Researcher: What is the starting design, and how does it sit on the bacterial cell shape protein CcmA?

The target sequence is: MSMFSKEVGSKPEVRSAAAPVESALSIIATGMRITGDVETSGVLKVDGEINGSITGARQVLLGRGATVRGNVTAADVVIGGHVEGSVAALDRLELQATATIAGDIETRSIIVLEGARINGRVKMTDVAAVRSEPLRIARA

The starting minibinder is: GKIIKEIQLSKNLKFIFFEPEDPKDPWVPAILKRLRTGEEQRLEFSVPGGKKIPPDEYFKNANQ

Here is the predicted structure of the unmutated complex.
């Protein structure tokens, strides 16, 4: 009987199995101020202040009191606060009623709630353009 | 300018899109208008594929 020989996968290669971090949640609380860039692969909720860029996130949630001075790049972005800089929401951007954006937006889909303010340009993209831009063009 | 499309985002909020003065301009002028107050914000849209009229699908859930 070799039923525990099936647990050979318990070898400690856990580091190389890069835990699926898509469920991870990071919170920048009210009153926090970060100078520098924030990179994550999961969900980032911002209720404080960031002077720098946000990259890599699957989802960024900027709360009503949040301020970001820099560029925001994520697949899904929901904004209730203030952004001074560009917002690249690769799949979807939602602007809540308290949102203000001073800068340019690039997204496949935009939802604008009553009260939101946009001072800048909006570049709409197609689904194929979002997927093909970094990887497919690299061999050309 | 001449209005080419209106998209109602909610009961009190709409986008109004205008024909560009220069037909070669890829940036489509637009106004985000608050209907209760009449307040307007000017912005510009760029739509891929040379289209001048943004398709409704870019504003998913905007028609509620």
């Amino acid at each position: 009987m070799s039923m525990f020989s099936k647990e050979v996968g318990s070898k400690p290669e856990v580091r190389s199995a890069a835990a699926p971090v898509e469920s991870a949640l990071s919170i920048i609380a009210t009153g926090m101020r970060i100078t520098g860039d924030v990179e994550t692969s999961g969900v980032l909720k911002v209720d404080g202040e960031i002077n720098g860029s946000i990259t890599g996130a699957r989802q960024v949630l900027l709360g009503r009191g949040a301020t970001v001075r820099g560029n925001v790049t994520a697949a899904d972005v929901v904004i209730g606060g203030h952004v001074e800089g560009s917002v690249a929401a690769l799949d979807r951007l939602e602007l809540q009623a308290t949102a203000t954006i001073a800068g340019d937006i690039e997204t496949r889909s935009i939802i604008v709630l009553e009260g939101a303010r946009i001072n800048g340009r909006v570049k709409m993209t197609d689904v194929a353009a979002v997927r093909s831009e970094p990887l497919r063009i690299a061999r050309a | 300018g001449k209005i080419i499309k209106e998209i109602q985002l909610s009961k009190n909020l709409k986008f109004i899109f205008f024909e560009p003065e220069d037909p070669k301009d890829p940036w489509v002028p637009a106004i985000l208008k608050r209907l209760r107050t009449g307040e307007e914000q000017r912005l510009e849209f760029s739509v891929p594929g040379g289209k001048k009229i943004p398709p409704d699908e870019y504003f998913k859930n905007a028609n509620q």

Modeller: Every structure and binding outcome here is computed, with nothing measured in an assay. The binder has 64 residues, so any higher number belongs to the target.

The binder's fourth strand pairs with target Val122 and Met124 through backbone hydrogen bonds from Glu44 and Ser46, while loop residue Tyr58 pairs with target Ile110. Binder Leu9, Leu13, Phe15 and Leu32 gather around target Val112. Glu39 and Glu44 form salt bridges with target Arg117 and Arg121, respectively.

Researcher: What does Glu57→Arg do?

Modeller: Computed binding goes up. This loop glutamate only grazes target Ser109, whereas arginine forms a salt bridge with Asp126. A long, positive side chain near that acid probably explains the gain. This becomes the working design, the basis for further mutations and comparisons.

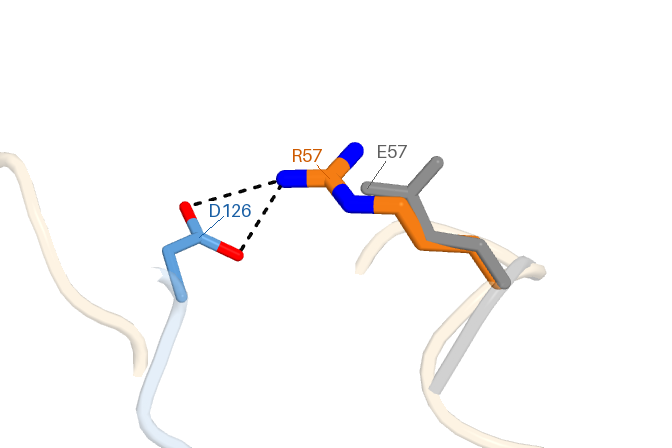
Glu57→Arg, with the old side chain in gray, the new one in orange and target Asp126 in blue. Each close-up shows one of several predicted models, with close polar atoms joined by dashes; the text goes by what most predictions agree on, which may be fewer bonds.

Researcher: And Gln41→Phe with Tyr58→Asp?

Modeller: Computed binding goes down sharply, and the binder has no reliable placement. Gln41, on the fourth strand, lies against target Arg117 and hydrogen-bonds to the Ile118 backbone, which a phenylalanine side chain cannot do. Tyr58 contacts target Met124 and hydrogen-bonds to Asp126, which aspartate might repel. Either mutation could be responsible.

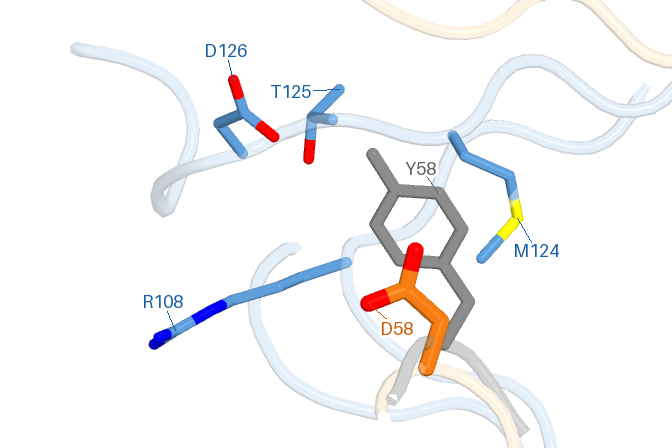
Tyr58→Asp with target Arg108, Met124, Thr125 and Asp126.

Researcher: What about Gln41→Ile with Leu43→Ala?

Modeller: The pair sends computed binding far down, leaving the pose uncertain. Isoleucine lacks glutamine's hydrogen-bonding amide, and alanine removes most of the side chain that Leu43, on the same strand, rests against target Ile118. Their effects cannot be separated.

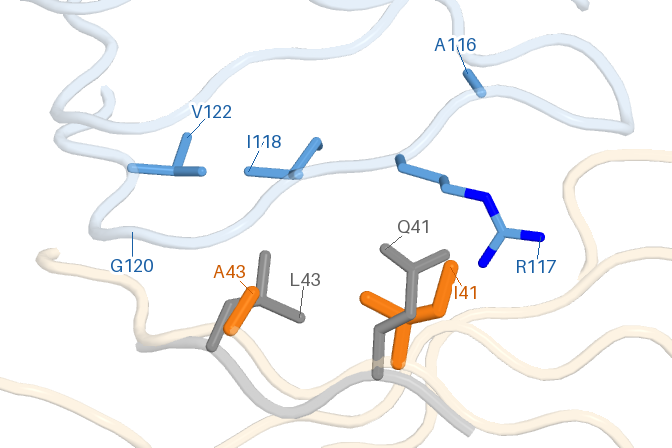
Gln41→Ile and Leu43→Ala with target Ala116, Arg117, Ile118 and Val122.

Researcher: How do Pro48→Asp and Tyr58→Pro fare?

Modeller: Computed binding goes down steeply, and no dependable complex emerges. Loop residue Pro48 normally lies along target Met124, Thr125 and Asp126, so aspartate may bring like charges together. Proline at 58 removes both the aromatic ring and a backbone NH, possibly disturbing the pairing with target Ile110.

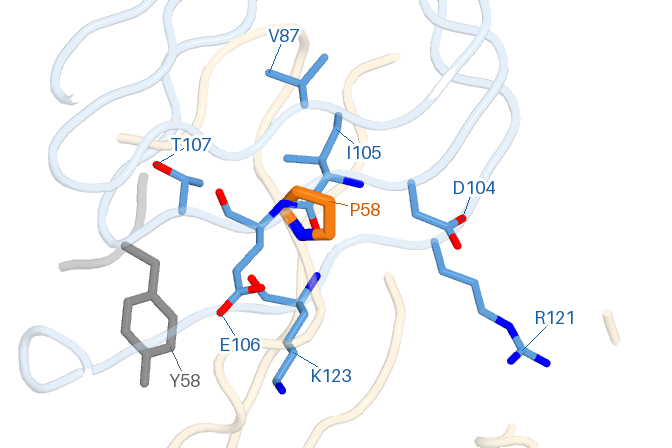
Tyr58→Pro laid onto the earlier design's pose, with target residues including Glu106, Arg121 and Lys123.

Researcher: What happens with Glu44→Pro?

Modeller: Computed binding goes down. Proline keeps the backbone hydrogen bond to target Val122 and touches Arg121, but the salt bridge is gone. Losing that charge pair, or straining the strand, seems to outweigh a new contact between binder Leu43 and Val122.

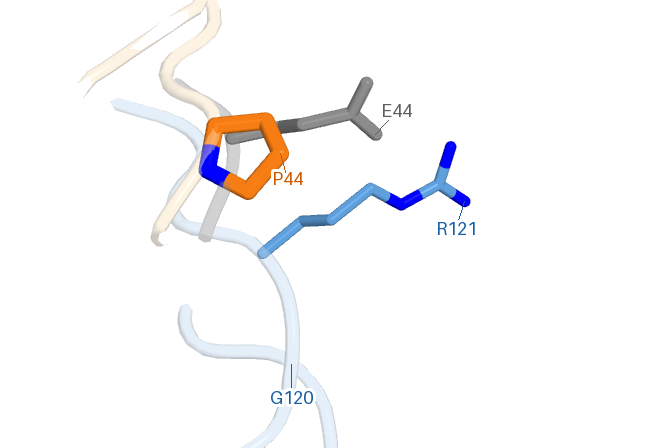
Glu44→Pro with target Gly120 and Arg121.

Researcher: And Gln41→Val with Lys60→Leu?

Modeller: Here computed binding goes down a long way, without a trustworthy pose. Valine cannot reproduce glutamine's side-chain hydrogen bond. Loop residue Lys60 pairs with the backbone of target Ile110 and leans on Ile111. Leucine could in principle do both, so its share in the loss is unclear.

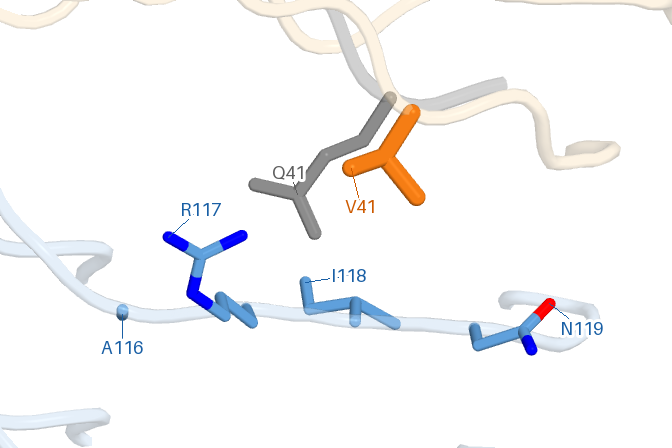
Gln41→Val with target Ala116, Arg117, Ile118 and Asn119.

Researcher: What does Pro48→Asn do alone?

Modeller: It takes computed binding down sharply. Asparagine makes a backbone hydrogen bond with target Met124 and still touches Thr125, but proline's packing against Met124 and Asp126 disappears, as does binder Leu13's contact with Leu113. Proline's rigid ring may hold this loop in a useful shape.

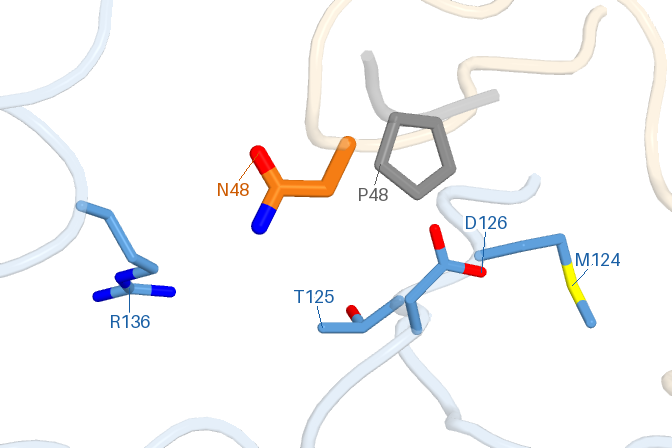
Pro48→Asn with target Met124, Thr125 and Asp126.

Researcher: How about Arg34→Tyr?

Modeller: Computed binding is essentially unchanged. On the third strand, arginine only skims target Glu114, Gly115 and Ala116. Tyrosine settles against Glu114 to no evident benefit, so the working design keeps arginine.

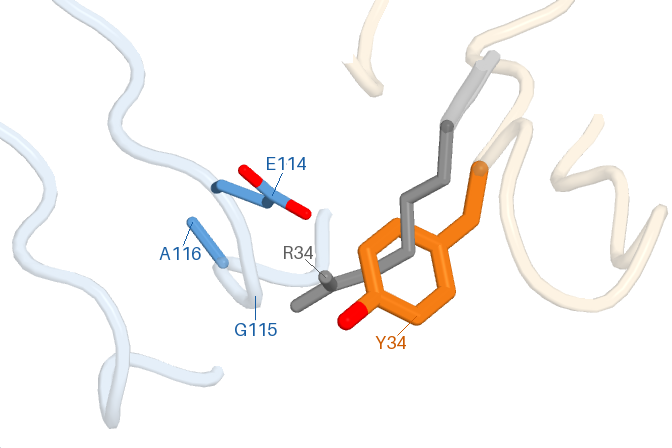
Arg34→Tyr with target Glu114, Gly115 and Ala116.

Researcher: And Leu32→Glu, on the same strand?

Modeller: Computed binding goes far down, and the binder's position becomes uncertain. Leucine touches target Val112 and Ala116 only lightly in the working design, but it belongs to a nonpolar cluster. Burying a charge there probably disrupts the interface or the binder's own fold.

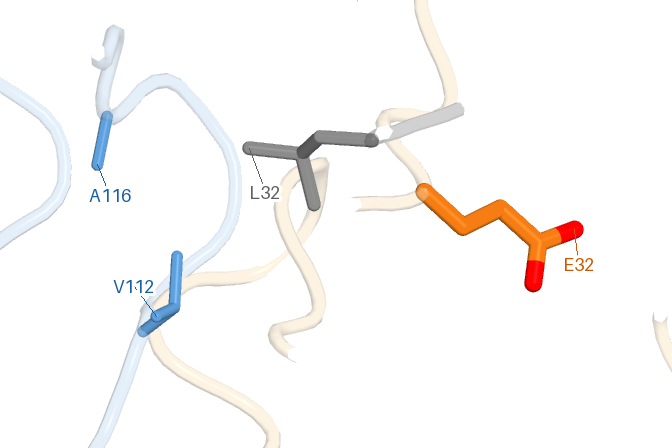
Leu32→Glu laid onto the earlier design's pose, with target Val112 and Ala116.

Researcher: What comes of Asn12→Ile with Arg36→Ala?

Modeller: Computed binding goes down heavily. Both loop positions sit by target Glu114. Isoleucine keeps that contact but loses Asn12's backbone hydrogen bond, and alanine gives up Arg36's faint touch. Binder Leu13 also loses target Leu113, although Arg34 gains a hydrogen bond to Gly115. Glu114 may prefer polar neighbours, but neither mutation is isolated.

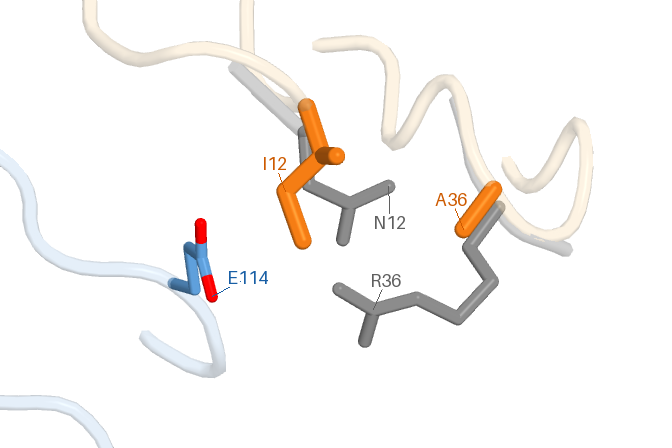
Asn12→Ile and Arg36→Ala with target Glu114.

Researcher: What about Leu13→Val with Gln41→Gly?

Modeller: Together they drive computed binding far down, with no well-defined pose. Leu13, on the second strand, spans target Val112, Leu113 and Glu114, and valine may be too short to match it. Glycine removes the side chain that meets Arg117 and Ile118, and may loosen the fourth strand.

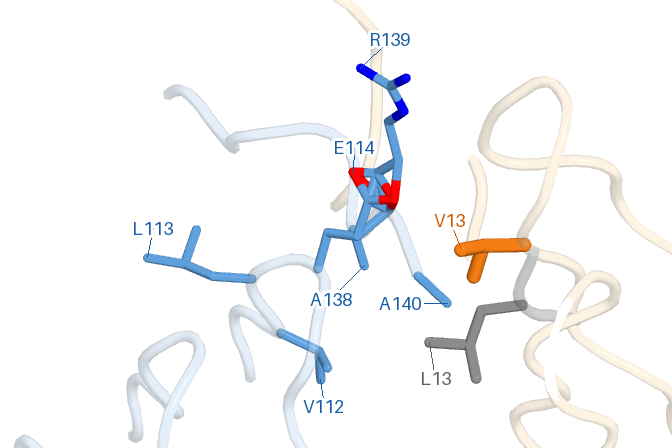
Leu13→Val with target residues including Val112, Leu113 and Glu114.

Researcher: And Leu9→Phe?

Modeller: Computed binding goes down by a large margin. Either side chain reaches target Val112 from the first strand, and binder Arg34 even gains a hydrogen bond to the Gly115 backbone. The contacts do not explain the loss, though the ring may crowd the cluster.

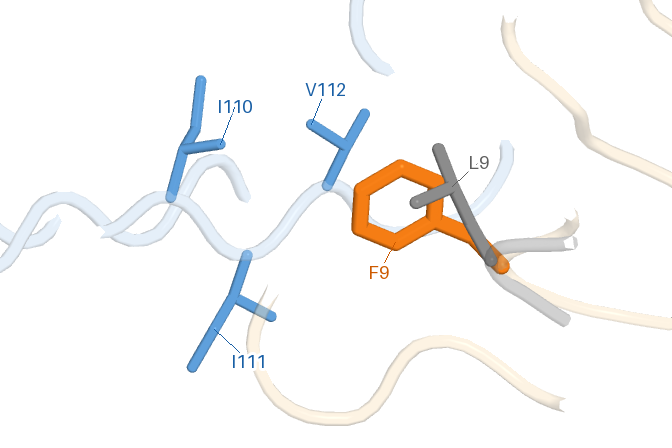
Leu9→Phe with target Ile110, Ile111 and Val112.

Researcher: What does Phe45→Pro do?

Modeller: Computed binding goes down steeply, and the binder cannot be placed reliably. Phe45 covers target Val122 and Met124 from within the paired strand. Proline removes that broad nonpolar surface and probably distorts the neighbouring backbone hydrogen bonds.

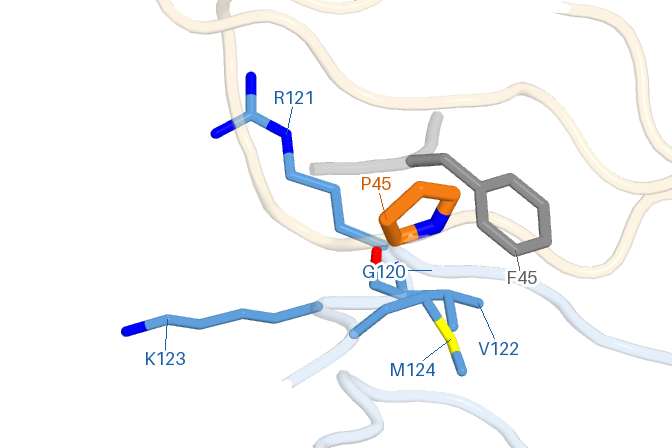
Phe45→Pro laid onto the earlier design's pose, with target Gly120 through Met124.

Researcher: How does Tyr58→Trp fare?

Modeller: It brings computed binding down sharply. Tryptophan preserves the backbone pairing with target Ile110 and the Met124 contact, but loses the hydrogen bond and packing with Asp126. Elsewhere, binder Glu44 gains packing against Arg121 while Leu13 loses Leu113. Tyrosine's hydroxyl and smaller ring appear to suit this site.

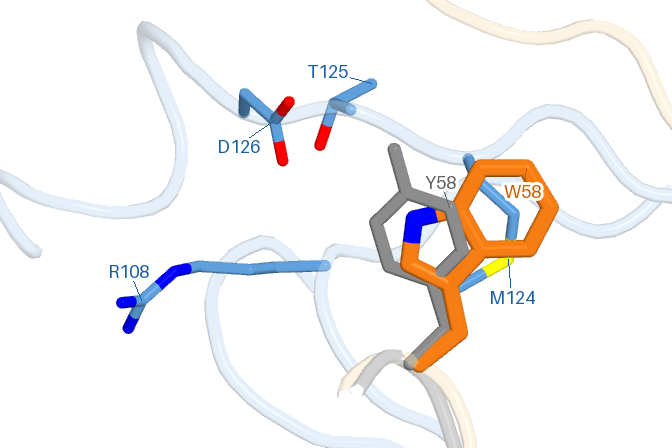
Tyr58→Trp with target Arg108, Met124, Thr125 and Asp126.

Researcher: And Val47→Trp?

Modeller: Computed binding goes up, and the mutation joins the working design. This loop valine has no consistent target contact, and tryptophan only brushes Met124. Binder Glu44 and Ala62 gain packing against target Arg121 and Leu113, while Ser46 and Pro48 lose theirs against Lys123 and Met124. The benefit may be indirect, through how the binder sits.

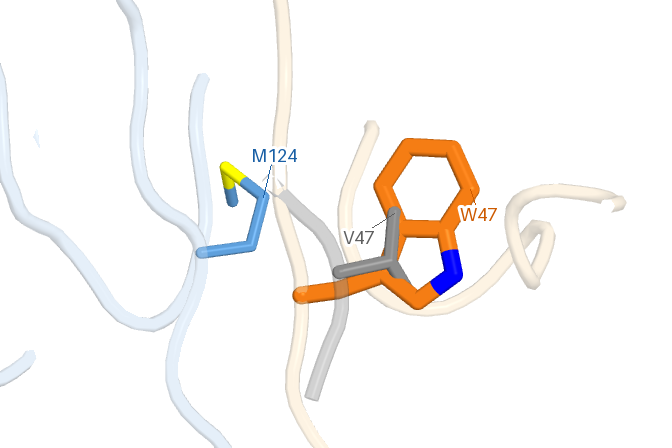
Val47→Trp with target Met124.

Researcher: What about Arg34→Asn with Ile53→Glu?

Modeller: With this pair computed binding goes up, and both are kept. Arg34 rests against target Glu114 in the working design, and asparagine adds a hydrogen bond to that contact. Loop position 53 has no lasting contact before or after. The new bond is a plausible cause, but either mutation could contribute.

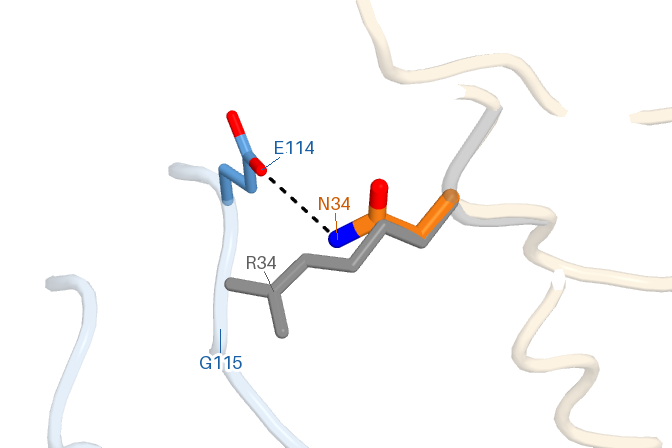
Arg34→Asn with target Glu114 and Gly115.

Researcher: What happens with Trp47→Val and Arg57→Glu?

Modeller: Computed binding goes down, so Trp47 and Arg57 stay. Valine, like tryptophan, grazes target Met124, and binder Ser46 and Pro48 regain their earlier packing. However, target Asp126 loses its salt bridge and its packing with Tyr58. This fits the gains that Arg57 and Trp47 each bring separately.

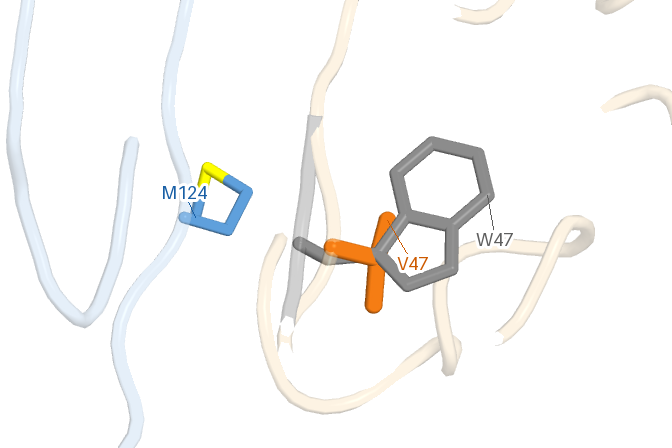
Trp47→Val with target Met124.

Researcher: And Phe59→Leu?

Modeller: That takes computed binding down. The loop phenylalanine lies against target Ile110, which leucine hardly reaches. Binder Trp47 and Pro48 gain packing against Met124, apparently too little to make up for the ring.

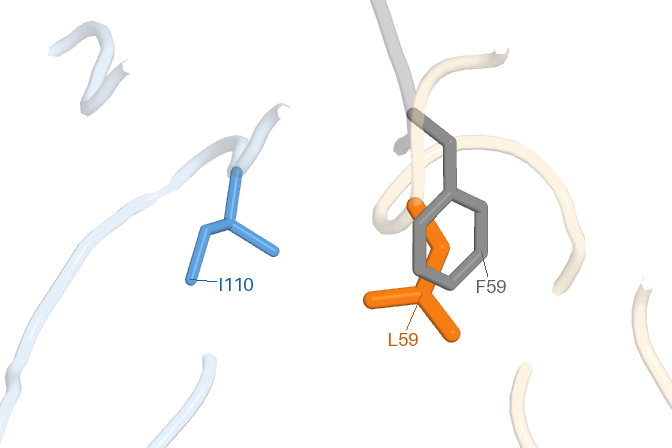
Phe59→Leu with target Ile110.

Researcher: Which design is best overall?

Modeller: The one carrying Arg34→Asn, Val47→Trp, Ile53→Glu and Glu57→Arg. Its computed binding is far above the start, and its interface is predicted with confidence.

Its sequence is: GKIIKEIQLSKNLKFIFFEPEDPKDPWVPAILKNLRTGEEQRLEFSWPGGKKEPPDRYFKNANQ

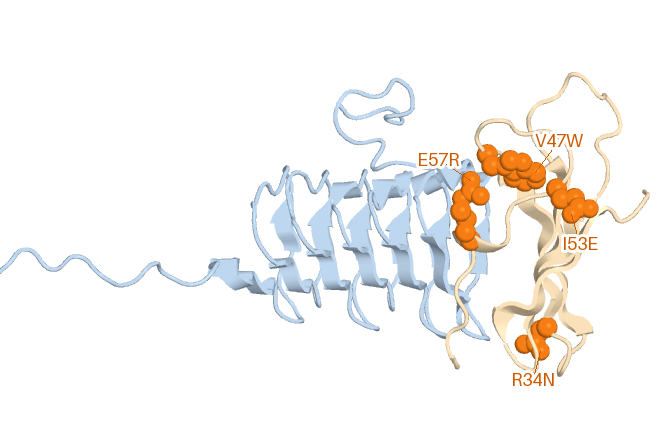
The whole final complex, with the target in pale blue, the binder in pale orange and side chains that differ from the start as orange spheres.

Researcher: What does this target want from a binder?

Modeller: The predictions favor backbone pairing from binder Glu44 and Ser46 to target Val122 and Met124, and from Tyr58 and Lys60 to Ile110. Around that, they favor fitted nonpolar side chains: Leu9 and Leu32 in the cluster by target Val112, Phe45 over Val122 and Met124, and Phe59 against Ile110. In the loop after the paired strand, they prefer bulky Trp47 and rigid Pro48.

The favored polar partners are Arg57 and Tyr58 for target Asp126, and Glu44 for Arg121. Asn34 by target Glu114 and Gln41 by the Ile118 backbone also look useful, though the evidence for both comes from paired mutations. The predictions argue against proline in the paired strand, a negative charge at 32, larger rings at 9 or 58, and trimming Phe59 to leucine.